A phenylalanine on a helix of the target, an archaeal DUF86 domain-containing protein, stands out from a binding site lined largely with leucine and isoleucine and bordered by charged side chains. A 72-residue minibinder lays two helices across this surface.

Target sequence: MNDEIASKLEHLREYVTILKGYQHHQIEELQTDHTLKGAIERYLEVALECTIDIGEMIISREKLKRPESYQEVFLILGEQGILPKNFAILNSRL

Starting binder sequence: MSEERKEEKKEAAEEVLEKLKEVLKKAEEAIEIIENSEGDIEAEIIALFILYNDMSEKLDKIEEGFDIIFGN

All structures and binding effects described here are computational predictions that await experimental testing. Each mutant is made from, and compared with, the current lead, which at first is the starting design.

The first mutation, F70Y, alters binder Phe70, which rests at the end of helix 2 against target Gln31, Thr32, His34 and Lys37. Against this target, the mutant is predicted to bind as well as the current lead, and it is not kept. Tyrosine hydrogen-bonds to the target backbone at Leu30, Thr32 and Asp33, perhaps only repaying the cost of taking its hydroxyl out of water.

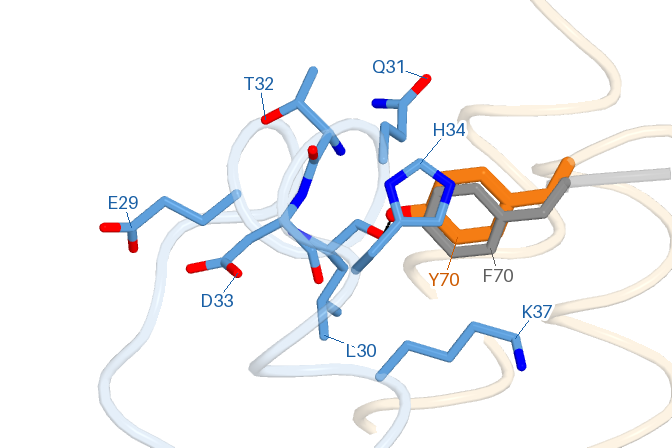
F70Y is shown near target Leu30, Thr32 and Asp33, with the old side chain gray, the new one orange and target residues blue. These views use one predicted model apiece and draw its polar contacts as dashes; the text counts only contacts that most of the models share.

The next mutant combines L20F, E28S, M55R and I62L. Binder Leu20 contacts target Leu19, Gln23 and Leu44, Glu28 pairs with target Lys20, Met55 covers target Ala47 and Leu48, and Ile62 grazes target Ile40 and Leu44. The prediction marks this as probably a far worse binder. No reliable complex emerges, so crowding by phenylalanine and burial of arginine's charge are only possible causes.

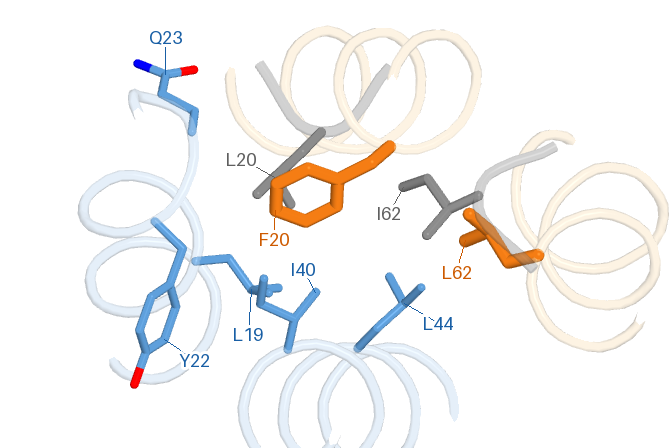
L20F and I62L are shown with target Leu19, Gln23, Ile40 and Leu44.

Y52H changes binder Tyr52, which lies midway along helix 2 against target Leu48, Ile52 and the prominent Phe74. Modelling suggests that Y52H enhances recognition of the target, and the mutant becomes the current lead. Histidine keeps those contacts and adds a hydrogen bond to target Thr51. Its smaller ring probably satisfies a hydroxyl in otherwise nonpolar surroundings.

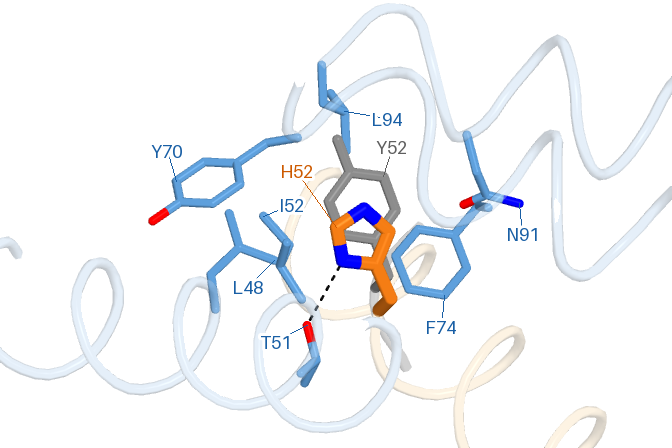
Y52H is shown among target Leu48, Thr51, Ile52 and Phe74.

On helix 1, I31Y replaces an isoleucine nestled against target Leu9, Leu12 and Arg13. With I31Y, the binder is predicted to hold the target less tightly. Tyrosine hydrogen-bonds to Arg13 but loses Leu12, suggesting that a compact aliphatic group fits this patch better.

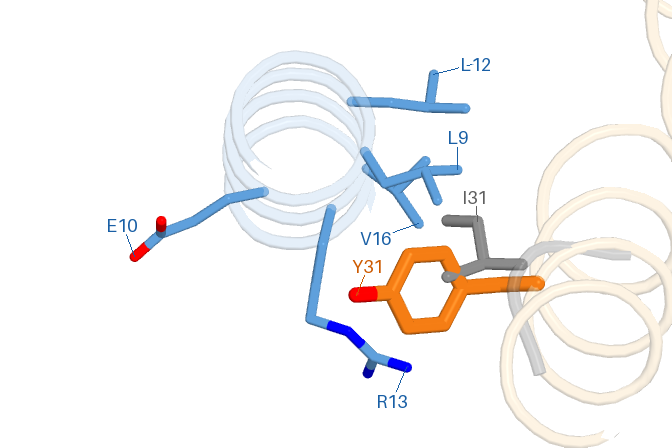
I31Y is shown beside target Leu9, Leu12 and Arg13.

K6R, L24K, E44N and L48A are introduced together. Binder Lys6 skims target Gln31, Leu24 contacts target Val16, Leu19, Lys20 and Gln23, Glu44 pairs with target Arg61, and Leu48 sits against target Thr51, Ile54 and Phe74. Predicted binding is probably far looser than that of the current lead. Binder Lys24 leaves target Leu19 and Gln23, the salt bridges from binder positions 28 and 44 disappear, and Ala48 scarcely reaches the target. A cavity at position 48 is a plausible cause, though not an isolated one.

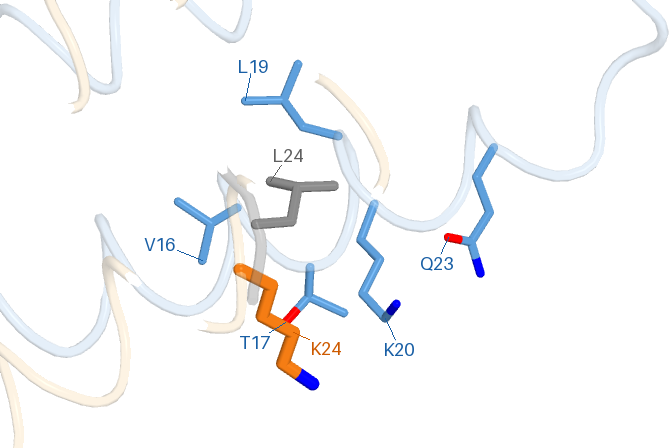
L24K is shown with target Val16, Thr17, Leu19, Lys20 and Gln23.

I41A trims an isoleucine early in helix 2 that touches target Glu62 and Ile82. In the model, the mutant looks neither better nor worse than the current lead, which is retained. Alanine keeps only Glu62, so bulk seems dispensable at this edge.

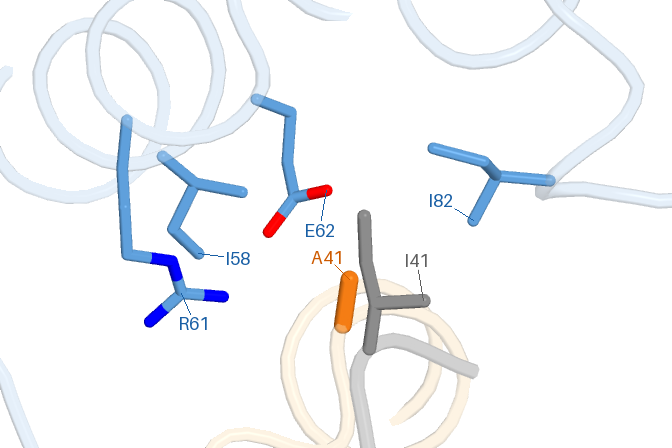
I41A is shown near target Glu62 and Ile82.

Another mutant carries L17K, E44L, F49T and N53F. Binder Leu17 touches target Gln23 and Ile27, Glu44 pairs with target Arg61, Phe49 meets target Phe74, Leu83 and Phe87, and Asn53 grazes that same Phe87. For this target, the mutant is a better predicted binder, and all four mutations join Y52H in the current lead. Lys17 keeps target Ile27, Leu44 reaches target Ile58, Thr49 retains its predecessor's partners, and Phe53 meets target Phe74. The new nonpolar packing may outweigh the lost salt bridge, but no single mutation can be credited.

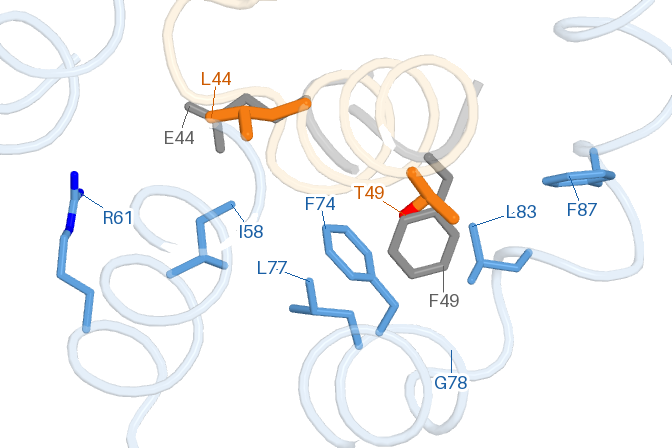
F49T and E44L are shown with target Ile58, Arg61, Phe74, Leu83 and Phe87.

K17I, E35L, F53L and F66H follow. Binder Lys17 touches target Ile27, Glu35 meets target Leu9 and Arg13, Phe53 leans on target Phe74, and Phe66 lies among target Leu30, Lys37, Ile40 and Glu41. The computed verdict is probably a far worse binder, with no dependable bound arrangement to inspect. Polar histidine may suit the pocket around binder position 66 poorly, although the other mutations could contribute.

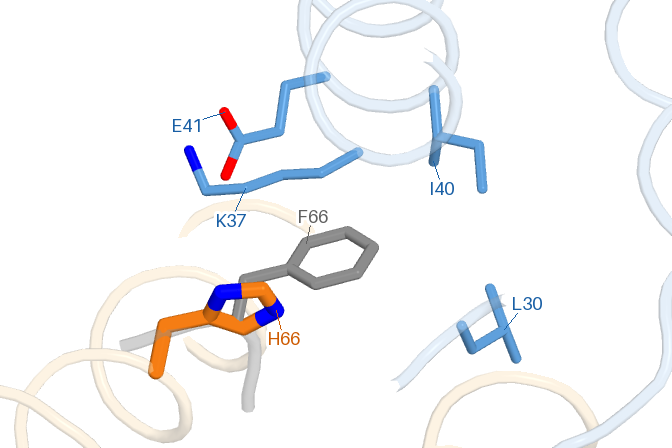
F66H is shown near target Leu30, Lys37, Ile40 and Glu41, with the mutant superimposed on the earlier design's pose.

K26I, S56N, E63R and M66's introduction by F66M alter that pocket and other sites. Binder Lys26 touches target Leu94, Ser56 touches target Leu48, and Glu63 lies near the like charges of target Glu41 and Glu45. The model suggests that this set leaves recognition essentially unchanged, and it is not adopted. Ile26 loses steady contact, Asn56 keeps its partner, Arg63 forms a salt bridge with target Glu45, and Met66 retains target Lys37 and Ile40. Better charge pairing may offset reduced packing.

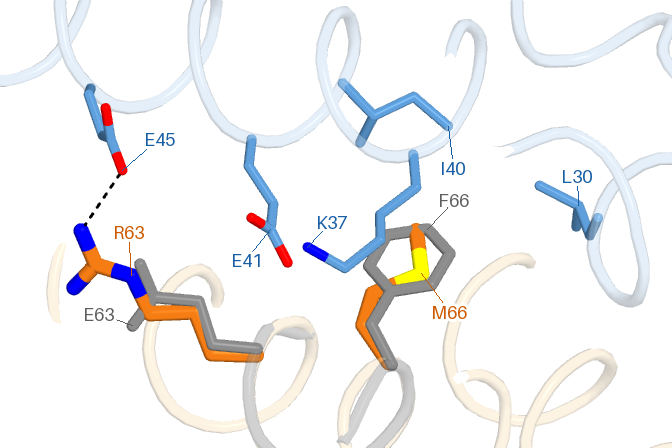
F66M and E63R are shown with target Lys37, Ile40, Glu41 and Glu45.

E32D, I34L, I46N and I50E span both helices. Binder Glu32 grazes target Arg13, Ile34 contacts target Leu9, Ile46 skims the region around target Ile82, and Ile50 rests on target Phe87, Leu90 and Leu94. With these mutations, the binder is expected to bind about as tightly, so the current lead stays. Asp32 pairs with target Arg13 and Leu34 keeps its contact, while Asn46 remains marginal and Glu50 disengages. The salt bridge may compensate for the lost packing.

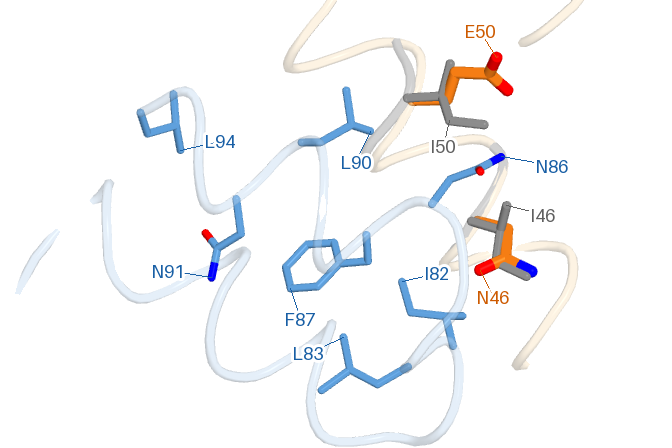
I46N and I50E are shown near target Ile82, Phe87, Leu90 and Leu94.

L24N, K26D, I34M and E63N replace binder residues that contact, respectively, the target's Leu19 patch, Leu94, Leu9 and Glu41. Computed binding is probably indistinguishable from that of the current lead, which stands. Asn24 hydrogen-bonds to target Gln23 and the Leu19 backbone, Asp26 disengages, Met34 keeps target Leu9, and Asn63 removes a repulsive charge. Position 24 apparently accepts a polar group that finds partners.

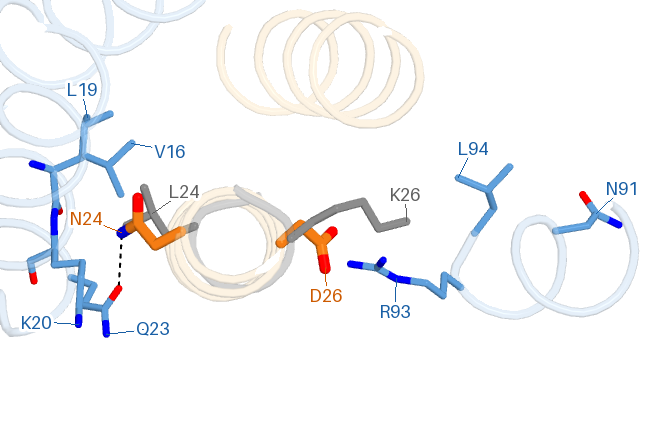
L24N and K26D are shown with target Leu19, Lys20, Gln23 and Leu94.

K17R exchanges the binder lysine lying against target Ile27. As modelled, the mutant looks like neither a stronger nor a weaker binder, and it is set aside. Arginine preserves both the charge and the contact, which probably explains the tie.

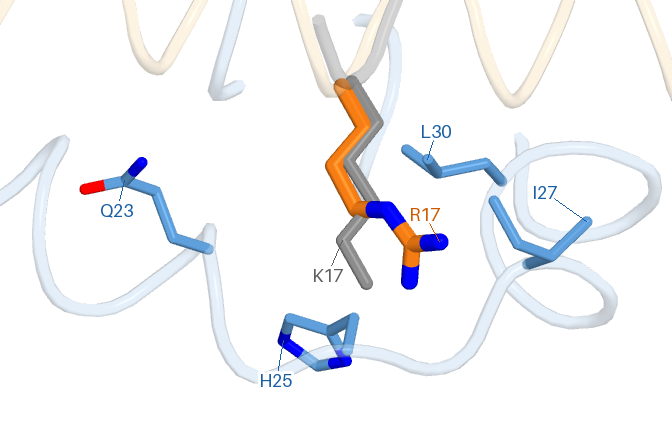
K17R is shown beside target Ile27.

I46W enlarges a binder residue that only brushes target Ile82, Leu83, Asn86 and Leu90. Toward the target, this mutant is predicted to be as good a binder as the current lead, without replacing it. Tryptophan lies against target Ile82, Pro84 and Phe87 and hydrogen-bonds to the Ile82 backbone. The contacts do not explain why no gain follows.

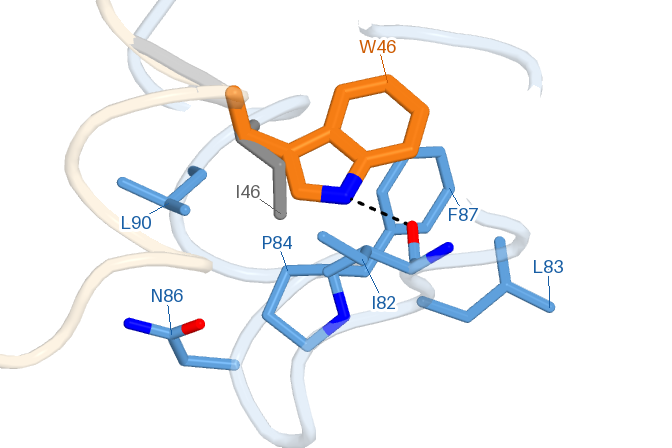
I46W is shown with target Ile82, Pro84 and Phe87.

V23I extends a helix 1 valine that just reaches target Leu44. The calculation marks it as probably neutral, and it is not carried forward. Isoleucine meets Leu44 more fully, but one added carbon may bury too little to matter.

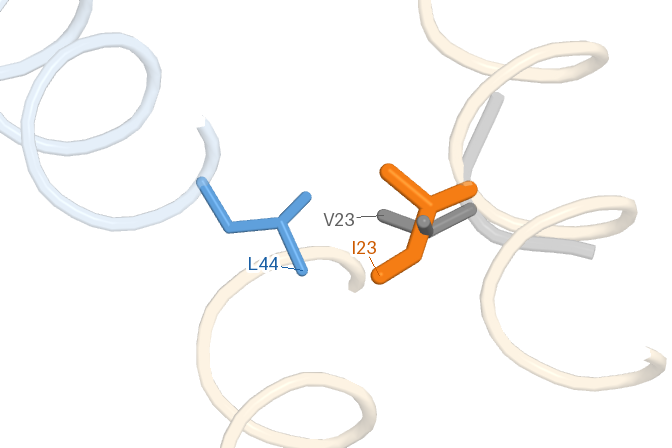
V23I is shown next to target Leu44.

E32W, E42W, L48G and H52E come as a group. Binder Glu32 skims target Arg13, Glu42 touches target Ile82, and the binder's Leu48 and His52 both engage target Thr51 and Phe74. Modelling suggests that the group severely hinders recognition of the target. Gly48 makes no stable contact, Glu52 abandons target Thr51 for a salt bridge with Arg66, and the tryptophans settle near target Asn86 and Ile82. Loss of central packing, perhaps with a helix weakened by glycine, is a likely but unisolated cause.

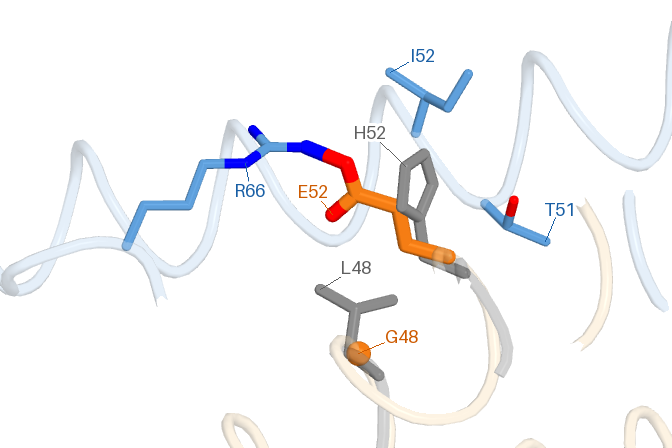
H52E and L48G are shown with target Thr51, Ile52 and Arg66, with the old binder superimposed on the new pose.

In the mutant carrying E29Q, I31V, E42D and I46L, the original binder Glu29 has no stable partner, Ile31 contacts target Leu9, Leu12 and Arg13, and Glu42 and Ile46 border target Ile82. With these mutations, the modelled binder appears to hold on just as tightly, and the current lead remains. Gln29 reaches target Leu94, Val31 and Asp42 preserve their contacts, and Leu46 meets target Leu83, Phe87 and Leu90. Such conservative exchanges seem to leave the fit much as it was.

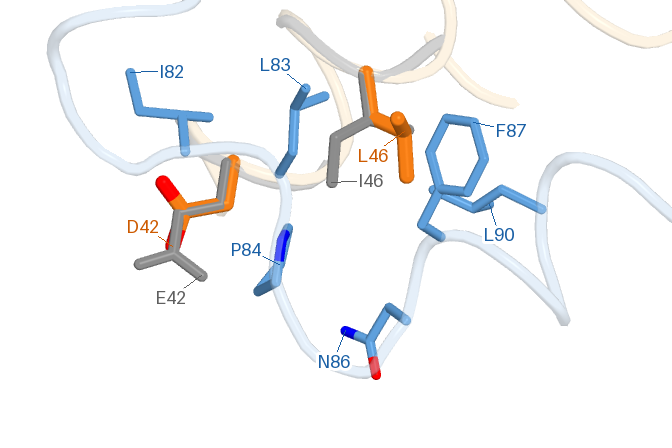
I46L and E42D are shown with target Ile82, Leu83, Phe87 and Leu90.

E42Q neutralizes the binder glutamate beside target Ile82. Its predicted affinity is probably indistinguishable from that of the current lead, and it is not retained. Glutamine makes the same contact, suggesting that charge matters little here.

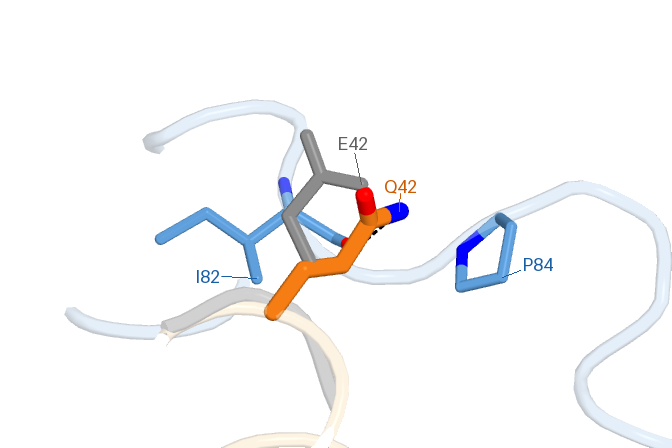
E42Q is shown near target Ile82 and Pro84.

F53M replaces the binder ring that leans on target Phe74. The mutant looks like neither a better nor a worse binder in the prediction, so phenylalanine stays. Methionine only grazes target Phe74 and Phe87, implying that this aromatic contact is not essential.

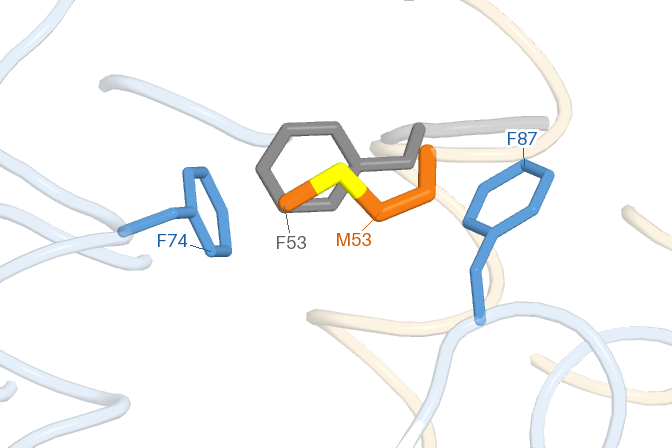
F53M is shown beside target Phe74 and Phe87.

E35Y replaces the binder glutamate that touches target Leu9 and forms a salt bridge with Arg13. For this target, the mutant is computed to match the current lead, and it is not adopted. Tyrosine rests against both residues and hydrogen-bonds to target Glu10, plausibly making up for the lost ion pair.

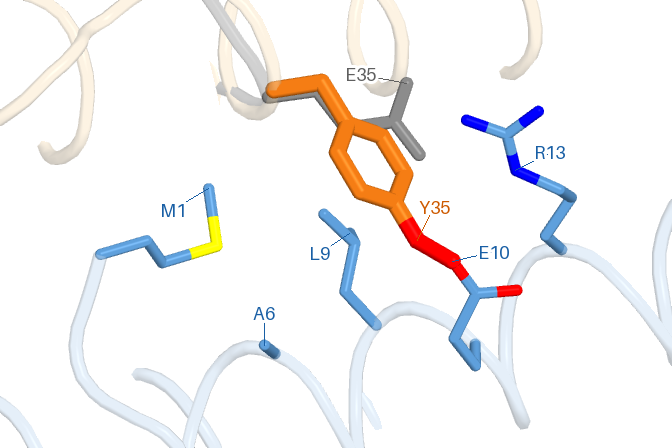
E35Y is shown with target Leu9, Glu10 and Arg13.

The best design overall carries L17K, E44L, F49T, Y52H and N53F. It is predicted to bind far better than the starting design, with a confidently modelled interface.

Final binder sequence: MSEERKEEKKEAAEEVKEKLKEVLKKAEEAIEIIENSEGDIEALIIALTILHFDMSEKLDKIEEGFDIIFGN

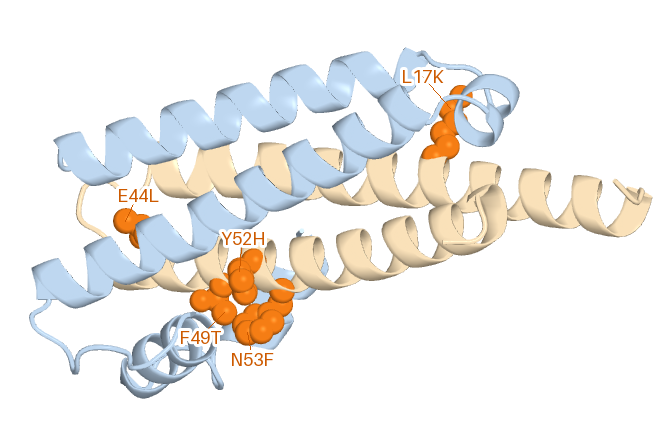
The final complex is shown with the target pale blue, the binder pale orange and the side chains that differ from the start as orange spheres.

The predictions favor a binder anchored by the middle of helix 2. A histidine at binder position 52 covers target Leu48, Ile52 and Phe74 while hydrogen-bonding to Thr51, and it provides the only gain traced to a single mutation. Beside it, binder position 48 appears to need a substantial nonpolar side chain such as leucine. Binder Lys17, Leu44, Thr49 and Phe53 are favored as a set. Farther out, the models prefer a compact branched residue at binder position 31 and, less certainly, nonpolar residues at 20, 55 and 66.

The predictions argue against tyrosine at binder position 31 and, on evidence from combined mutations only, against truncating position 48, placing glutamate at 52 or arginine at 55, and putting histidine at 66. Binder positions 35, 41, 42, 46 and 70 tolerate substitution, but extra packing or hydrogen bonds at these edges bring no clear predicted gain.